Side-chain replacements in a minibinder against a cyanovirin-N domain-containing protein

The target is a cyanovirin-N domain-containing protein from sordariomyceta, possibly a single domain of it: MHFNFPVVLTTLALATAATADRLIVNHYGFLSGNTYTGTFVTKYDSYIIGNVDGCHTNPGVPALNRLCMDFGKRRGHFTFNGQGKRCLKETSNDFAHCSDDFAWATCSKLYYDEVKCTW

The starting binder is an 84-residue minibinder: NNDEDVADSEEDKEAAFALAIRRARGMSSSEIRRILRKHPEVNISEAMLERVFEIVKEAREKYGLYSMDMRDELKRKVKELVSQ

Folding the sequences together gives this model.
Amino acid sequence: MHFNFPVVLTTLALATAATADRLIVNHYGFLSGNTYTGTFVTKYDSYIIGNVDGCHTNPGVPALNRLCMDFGKRRGHFTFNGQGKRCLKETSNDFAHCSDDFAWATCSKLYYDEVKCTW
Amino acid sequence: NNDEDVADSEEDKEAAFALAIRRARGMSSSEIRRILRKHPEVNISEAMLERVFEIVKEAREKYGLYSMDMRDELKRKVKELVSQ
């Protein structure tokens, strides 16, 4: 028995290259509160979901049933149809200036990468 | 009323917090004052600014590098300051 090189390579590439999902969050910080808007990134596409603070059911990503973020603890979790809980943790942030529309906001871009759940 | 060094309007309070964050990220005090001059709708006294700068100084001594933990502390301290 011999393996066709293209078959083995294709299988490995598909199995490994895009296993981790991530959430990219625009944080608009105020003394009075916070606004968190998110883009969910999969191996297939990126999906703008809008408000990601707290828990959201069916947030507008295909097959994504639930997304829960706890920005105070810099972590979250999500569940796709037919899958168990998968987890997110803040891995980096990039402090930025807001657009001119937010004179007294503080703006950050927060990067949440998929990690093994420990919570 | 703004008879003392307390920020009165909600915009004044938000500005105080935003400027604390800019100071904590390394913006100089002179640049912060220049920014305030460009925003006459905001009324923050020099005494209030000095208190904000002291809050930032203490936070930098505690946390070192700017971080989300430092930001959270700055939010608490500035909120306490402007609510006096």

The site combines strands and loops of the target. Binder helix 1 runs across it, placing E14 and F17 against target F30 and L31, I21 against target T106, and R25 against target F95. The target's loop residue W104 is surrounded by binder E11, A15, A18, L19, I35, H39 and V42. From binder helix 4, K75, V78 and K79 lean on target L31, while D69 forms a salt bridge with target R74.

All structures and outcomes here come from computation, and none is measured. Each step makes replacements in the best design so far, called the parent, and compares the variant with it. Replacements always refer to the binder.

Step 1 is S29K + R71Q, and the predicted outcome is a gain of affinity. Position 29, in helix 2, has no lasting target contact before or after. In helix 4, R71 only grazes target H27, G29, F30, N34 and T106, and the shorter, neutral glutamine grazes target H27, T106 and S108. Nearby, binder M68 now rests on target L110, and binder K75 gains hydrogen bonds to target N34 and the G33 backbone. Removing a long, loosely engaged arginine may let the helix settle, though the effects of the two replacements cannot be separated. Both are carried forward.

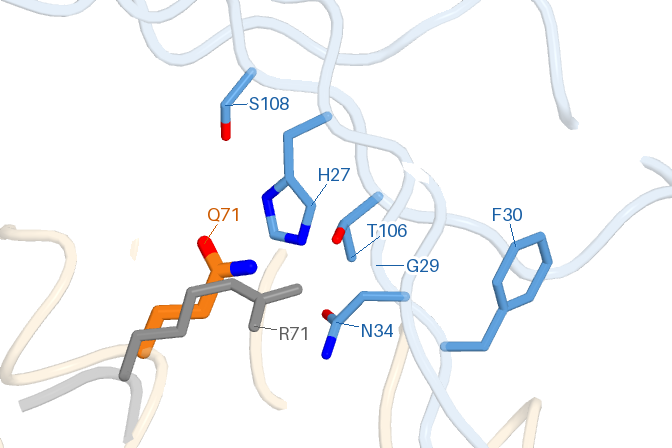
R71Q, with the old side chain in gray, the new one in orange, and target H27, G29, F30, N34, T106 and S108 in blue. Each close-up shows one of several predicted models, with close polar atoms joined by dashes; the discussion ignores those that don't recur across predictions.

In step 2, given A18F + V82L, the variant is expected to surpass the parent in binding the target. A18 in helix 1 reaches only target W104, whereas phenylalanine spans target W104, A105 and T106. Position 82 in helix 4 just brushes target L31 with either side chain. Binder K79 gains a hydrogen bond to the backbone of target L31, and binder L19 leaves target W104. The ring plausibly buries surface that alanine leaves uncovered, although the leucine may also contribute. This variant becomes the parent.

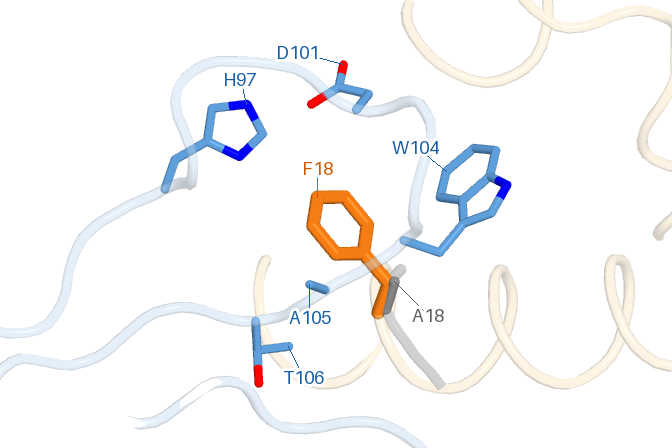
A18F beside target W104, A105 and T106, with H97 and D101 also drawn.

Step 3 makes F18A + K75R, and modelling places its binding below the parent's. Alanine gives up target A105 and T106. In helix 4, arginine keeps most of the lysine's contacts but lacks the hydrogen bond to the target G33 backbone. Binder L19 returns to target W104, but binder M68 leaves target L110, and binder R25 loses the hydrogen bonds it makes in the parent to target S108 and the C107 backbone. Either replacement could be responsible, and neither is kept.

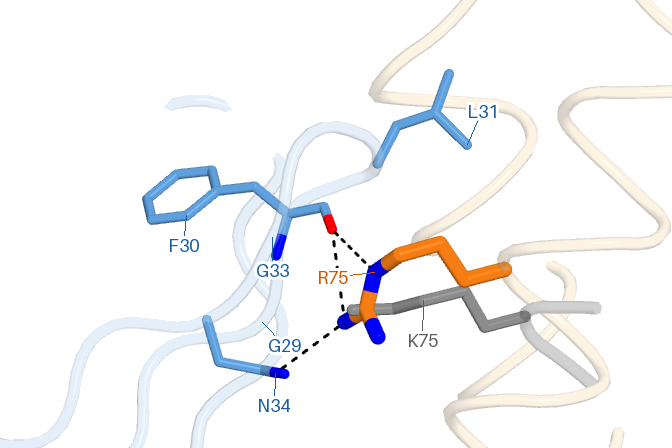
K75R with target G29, F30, L31, G33 and N34.

If I21V + Y66F is built into the parent, as in step 4, the target is predicted to find it a tighter partner. Valine in helix 1 still rests on target T106, and phenylalanine in a binder loop still lies against target F95. Each replacement trims a side chain, by a carbon at 21 and a hydroxyl at 66, but the unchanged contacts do not explain the gain. Both pass into the new parent.

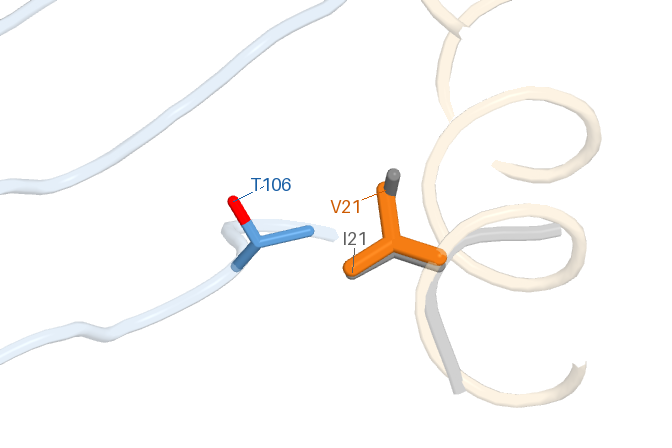
I21V next to target T106.

Step 5 is K13E + F18Q, and the predicted outcome is a large loss of affinity. In the parent's helix 1, K13 hardly reaches target L31, while F18 covers target W104, A105 and T106. The variant cannot be placed reliably on the target, so its contacts are unknown. A flexible, polar amide is probably a poor substitute for the ring, but the charge reversal at 13 may matter too. The parent stays.

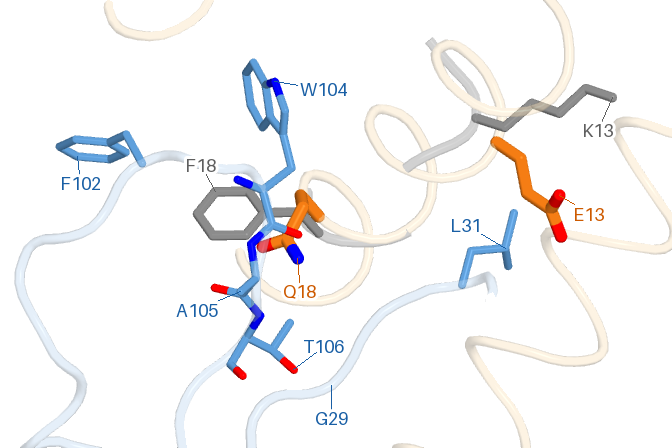
K13E + F18Q laid onto the parent's pose, with target G29, L31, F102, W104, A105 and T106.

Given E11V + S67L in step 6, the variant is expected to fall far short of the parent in binding. E11 in helix 1 both lies against target W104 and hydrogen-bonds to it. Valine, whose side chain cannot accept a hydrogen bond, merely skims it. Loop residue S67 lightly touches target F95, whereas leucine finds no stable partner. Binder F66 and M68 also come away from target F95, and M68 loses its backbone hydrogen bond to target R74. New packing by binder L19 and R22 apparently does not compensate, and the variant is dropped.

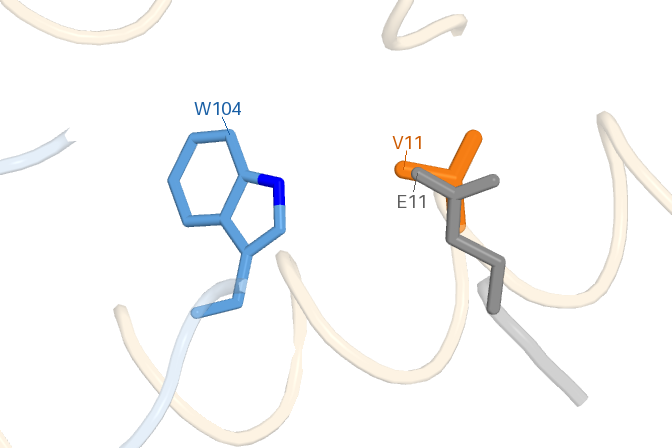
E11V next to target W104.

Evaluating A15Y + R25W in step 7 puts its computed binding far below the parent's. Both positions are in helix 1. A15 sits against target W104, but tyrosine meets target F102 instead. Tryptophan at 25 contacts target F95, A96 and H97 without the arginine's hydrogen bonds to target C107 and S108. Binder E11 also loses its hydrogen bond to target W104, binder I35 leaves that residue, and binder F18 leaves target T106. The added bulk may shift the helix out of place. The parent is unchanged.

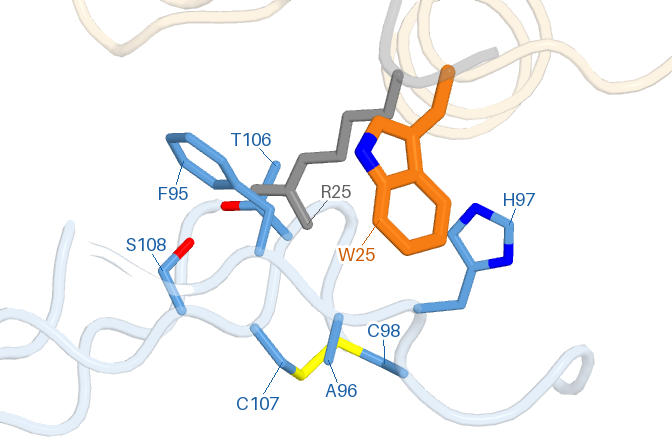
R25W among target F95, A96, H97, C98, T106, C107 and S108.

With F17R + K79N engineered in at step 8, the binder is predicted to be a much looser partner. In the parent, F17 of helix 1 lies against target F30 and L31, and K79 of helix 4 against target L31. No dependable bound arrangement emerges for the variant. A charged group at 17 and a short polar one at 79 would probably cover this hydrophobic patch poorly. Neither is retained.

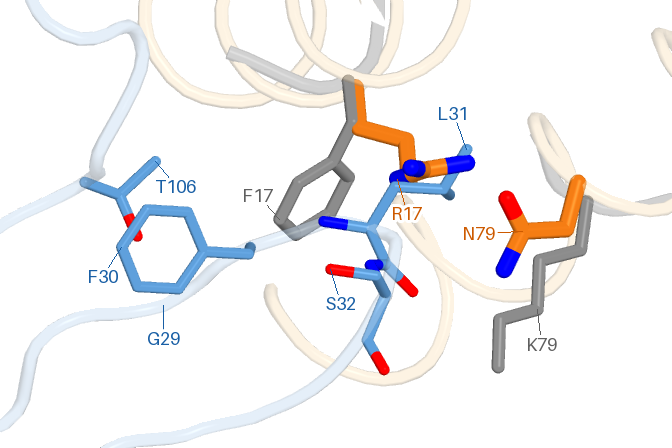
F17R + K79N laid onto the parent's pose, with target G29, F30, L31, S32 and T106.

Step 9 is F66Y + K79Y, and the prediction is a large drop in affinity. One replacement restores the hydroxyl next to target F95, and the other puts a rigid ring where the lysine's flexible chain lies along target L31. The variant's placement is too uncertain for contacts to explain the result. The parent stands.

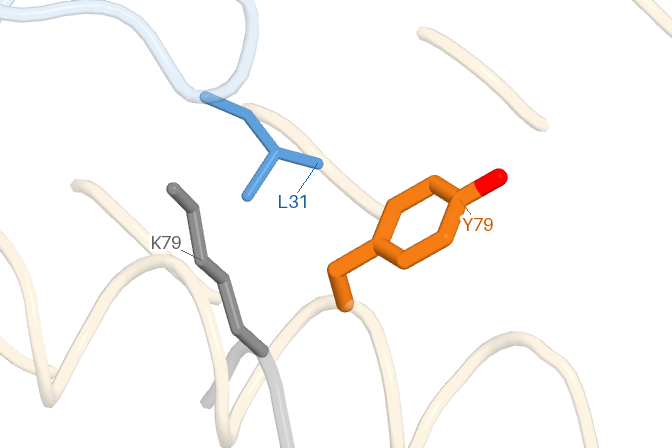
K79Y next to target L31.

Given F18L + D69E in step 10, the variant is expected to bind far less well than the parent. Leucine keeps target W104 and T106 but misses A105. In helix 4, the longer glutamate preserves the salt bridge to target R74, yet neighboring binder M68 loses its backbone hydrogen bond to that residue. Binder R25 also loses its hydrogen bonds to target C107 and S108. Conserving hydrophobicity and charge seems insufficient when shape and length change, and the pair is set aside.

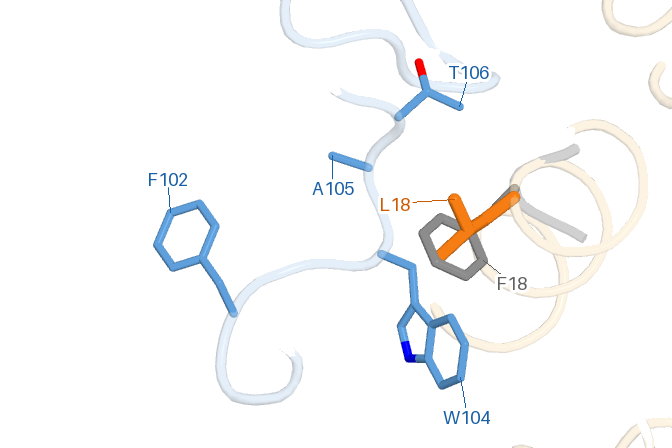
F18L with target F102, W104, A105 and T106.

In step 11, modelling of E14D + V21I ranks its binding far beneath the parent's. E14 in helix 1 lies across target F30 and L31 and hydrogen-bonds to the backbone of target L31 and S32, as well as the S32 side chain. Aspartate, a carbon shorter, keeps only the packing on F30 and the bond to L31, which suggests that reach matters here. Isoleucine still meets target T106, now joined by binder F17, while the hydrogen bonds of binder R25 and M68 again disappear. The parent is kept.

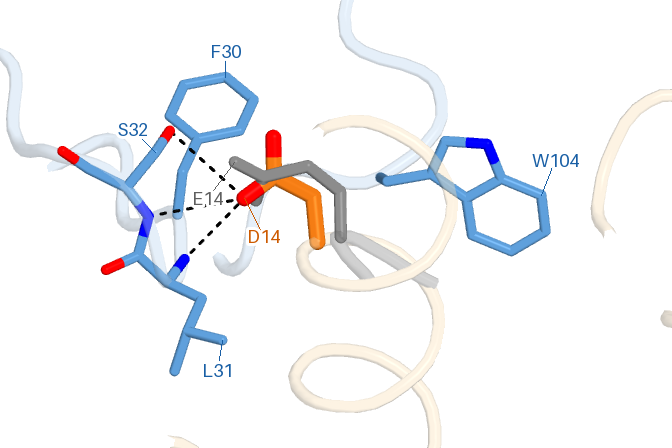
E14D with target F30, L31, S32 and W104.

If F66Y + L82F is introduced, as in step 12, the target is expected to find the binder a looser partner. Tyrosine does not maintain the phenylalanine's contact with target F95, and binder M68 slips off that ring too. At 82, phenylalanine loses the leucine's faint contact with target L31. Since Y66 does pack against target F95 in the starting design, any cost of its hydroxyl probably depends on the surroundings. Neither replacement goes forward.

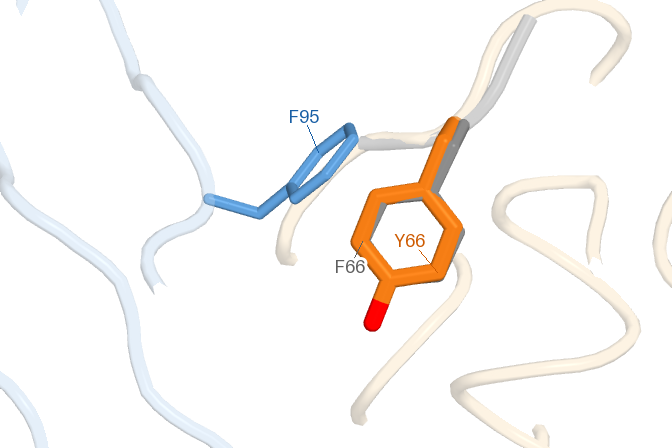
F66Y with target F95.

Step 13 is F18Y + V21I, and the predicted outcome is a loss of affinity. Tyrosine retains target W104, A105 and T106 and adds target D100, while isoleucine stays on target T106. These contacts do not account for the loss. Partly burying a hydroxyl or crowding position 21 might carry a cost, so touching more of the target need not help. The parent remains.

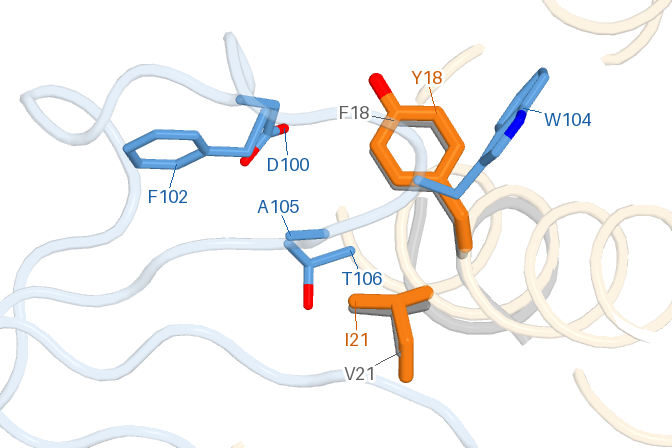
F18Y + V21I with target D100, F102, W104, A105 and T106.

Given V21I + R25E in step 14, the variant is expected to trail the parent in binding by a wide margin. Position 21 again keeps target T106. Glutamate at 25 touches only target H97, giving up the arginine's packing on target F95 and its hydrogen bonds to target C107 and S108. Arginine offers a long chain tipped with hydrogen-bond donors, a combination that a shorter acid presumably cannot imitate. The variant is discarded.

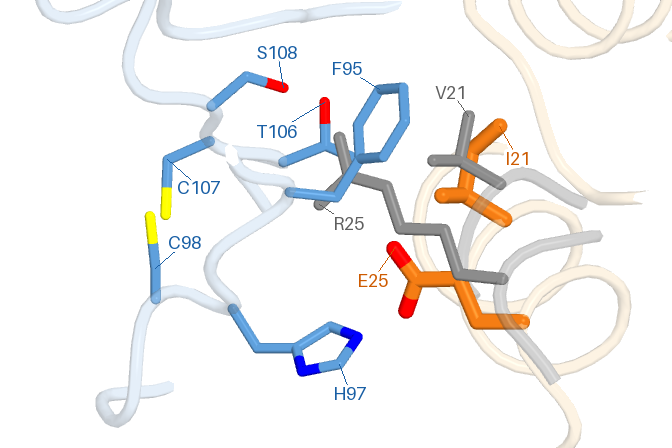
V21I + R25E with target F95, H97, C98, T106, C107 and S108.

Step 15 makes V42N + D72T, whose computed binding lands far below the parent's. In the parent, loop residue V42 helps enclose target W104, and D72 of helix 4 joins D69 in pairing with target R74. The variant has no reliable position on the target. A polar amide beside the tryptophan and the removal of a salt-bridging charge are both plausible causes. The parent carries on.

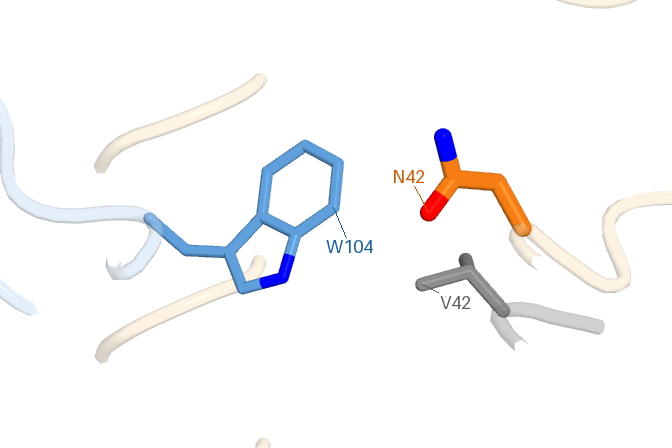
V42N laid onto the parent's pose, next to target W104.

With R25W + F66L built in at step 16, the binder is predicted to become a far weaker partner. Both new side chains still meet target F95, but tryptophan again lacks the arginine's hydrogen bonds. Binder V21 gains contact with target F95 as binder M68 loses it, and binder L19 returns to target W104. Hydrophobic contact alone appears not to be enough in this region. Neither replacement is adopted.

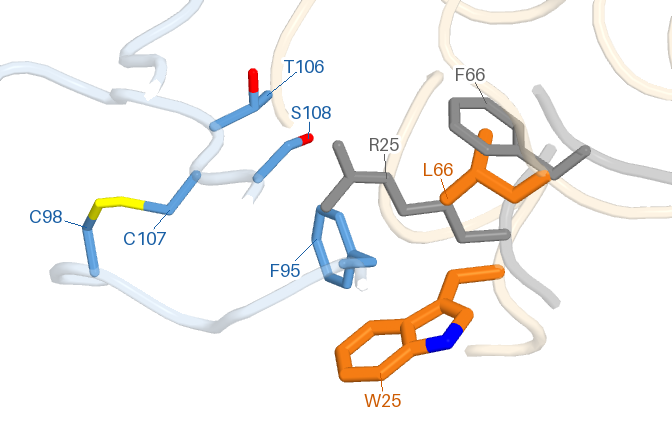
R25W + F66L with target F95, C98, T106, C107 and S108.

Step 17 is R25W + V78R, and the predicted outcome is a large loss of affinity. Besides removing the arginine that bonds to target C107 and S108, it puts a long, charged side chain in helix 4, where valine rests on target L31. No trustworthy complex is obtained, so disruption of either patch can only be inferred. The parent is left as it is.

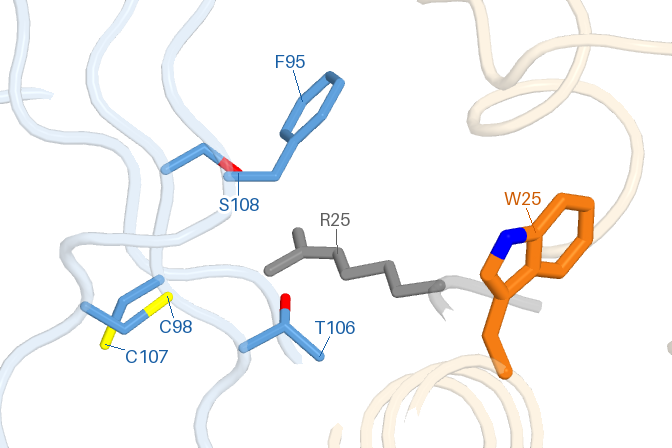
R25W laid onto the parent's pose, with target F95, C98, T106, C107 and S108.

The best design overall is the one from step 4, carrying A18F + I21V + S29K + Y66F + R71Q + V82L. It is predicted to bind far better than the start, and its interface is modelled with confidence.

Its sequence is: NNDEDVADSEEDKEAAFFLAVRRARGMSKSEIRRILRKHPEVNISEAMLERVFEIVKEAREKYGLFSMDMQDELKRKVKELLSQ

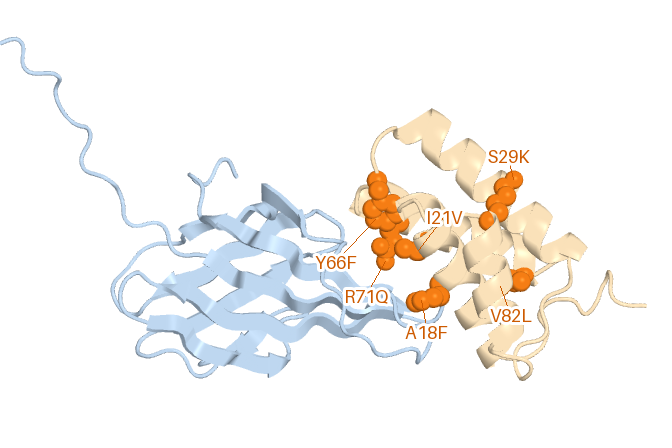
The whole final complex, with the target in pale blue, the binder in pale orange, and side chains that differ from the start as orange spheres.

Because replacements always come in pairs, the preferences at single positions are inferences. Around target W104, the predictions favor phenylalanine at binder position 18, a small residue at 15, a hydrogen-bonding glutamate at 11, and packing from I35, H39 and V42. At target F30 through N34, they favor the reach of glutamate at binder position 14, nonpolar side chains at 17 and 78, and lysines at 75 and 79. Near target F95 and T106 through S108, they favor arginine at binder position 25, phenylalanine at 66, valine at 21 and glutamine at 71, which hydrogen-bonds to target T106 in the final model. Target R74 is met by binder aspartates 69 and 72 and the backbone of binder M68.

The predictions argue against replacing the binder's nonpolar contacts to target L31 and W104 with polar or charged groups, putting bulky rings at binder positions 15 or 25, and changing the length of the acids at 14 and 69. Overall, they favor close-fitting hydrophobic packing that leaves the surrounding hydrogen bonds and salt bridges intact.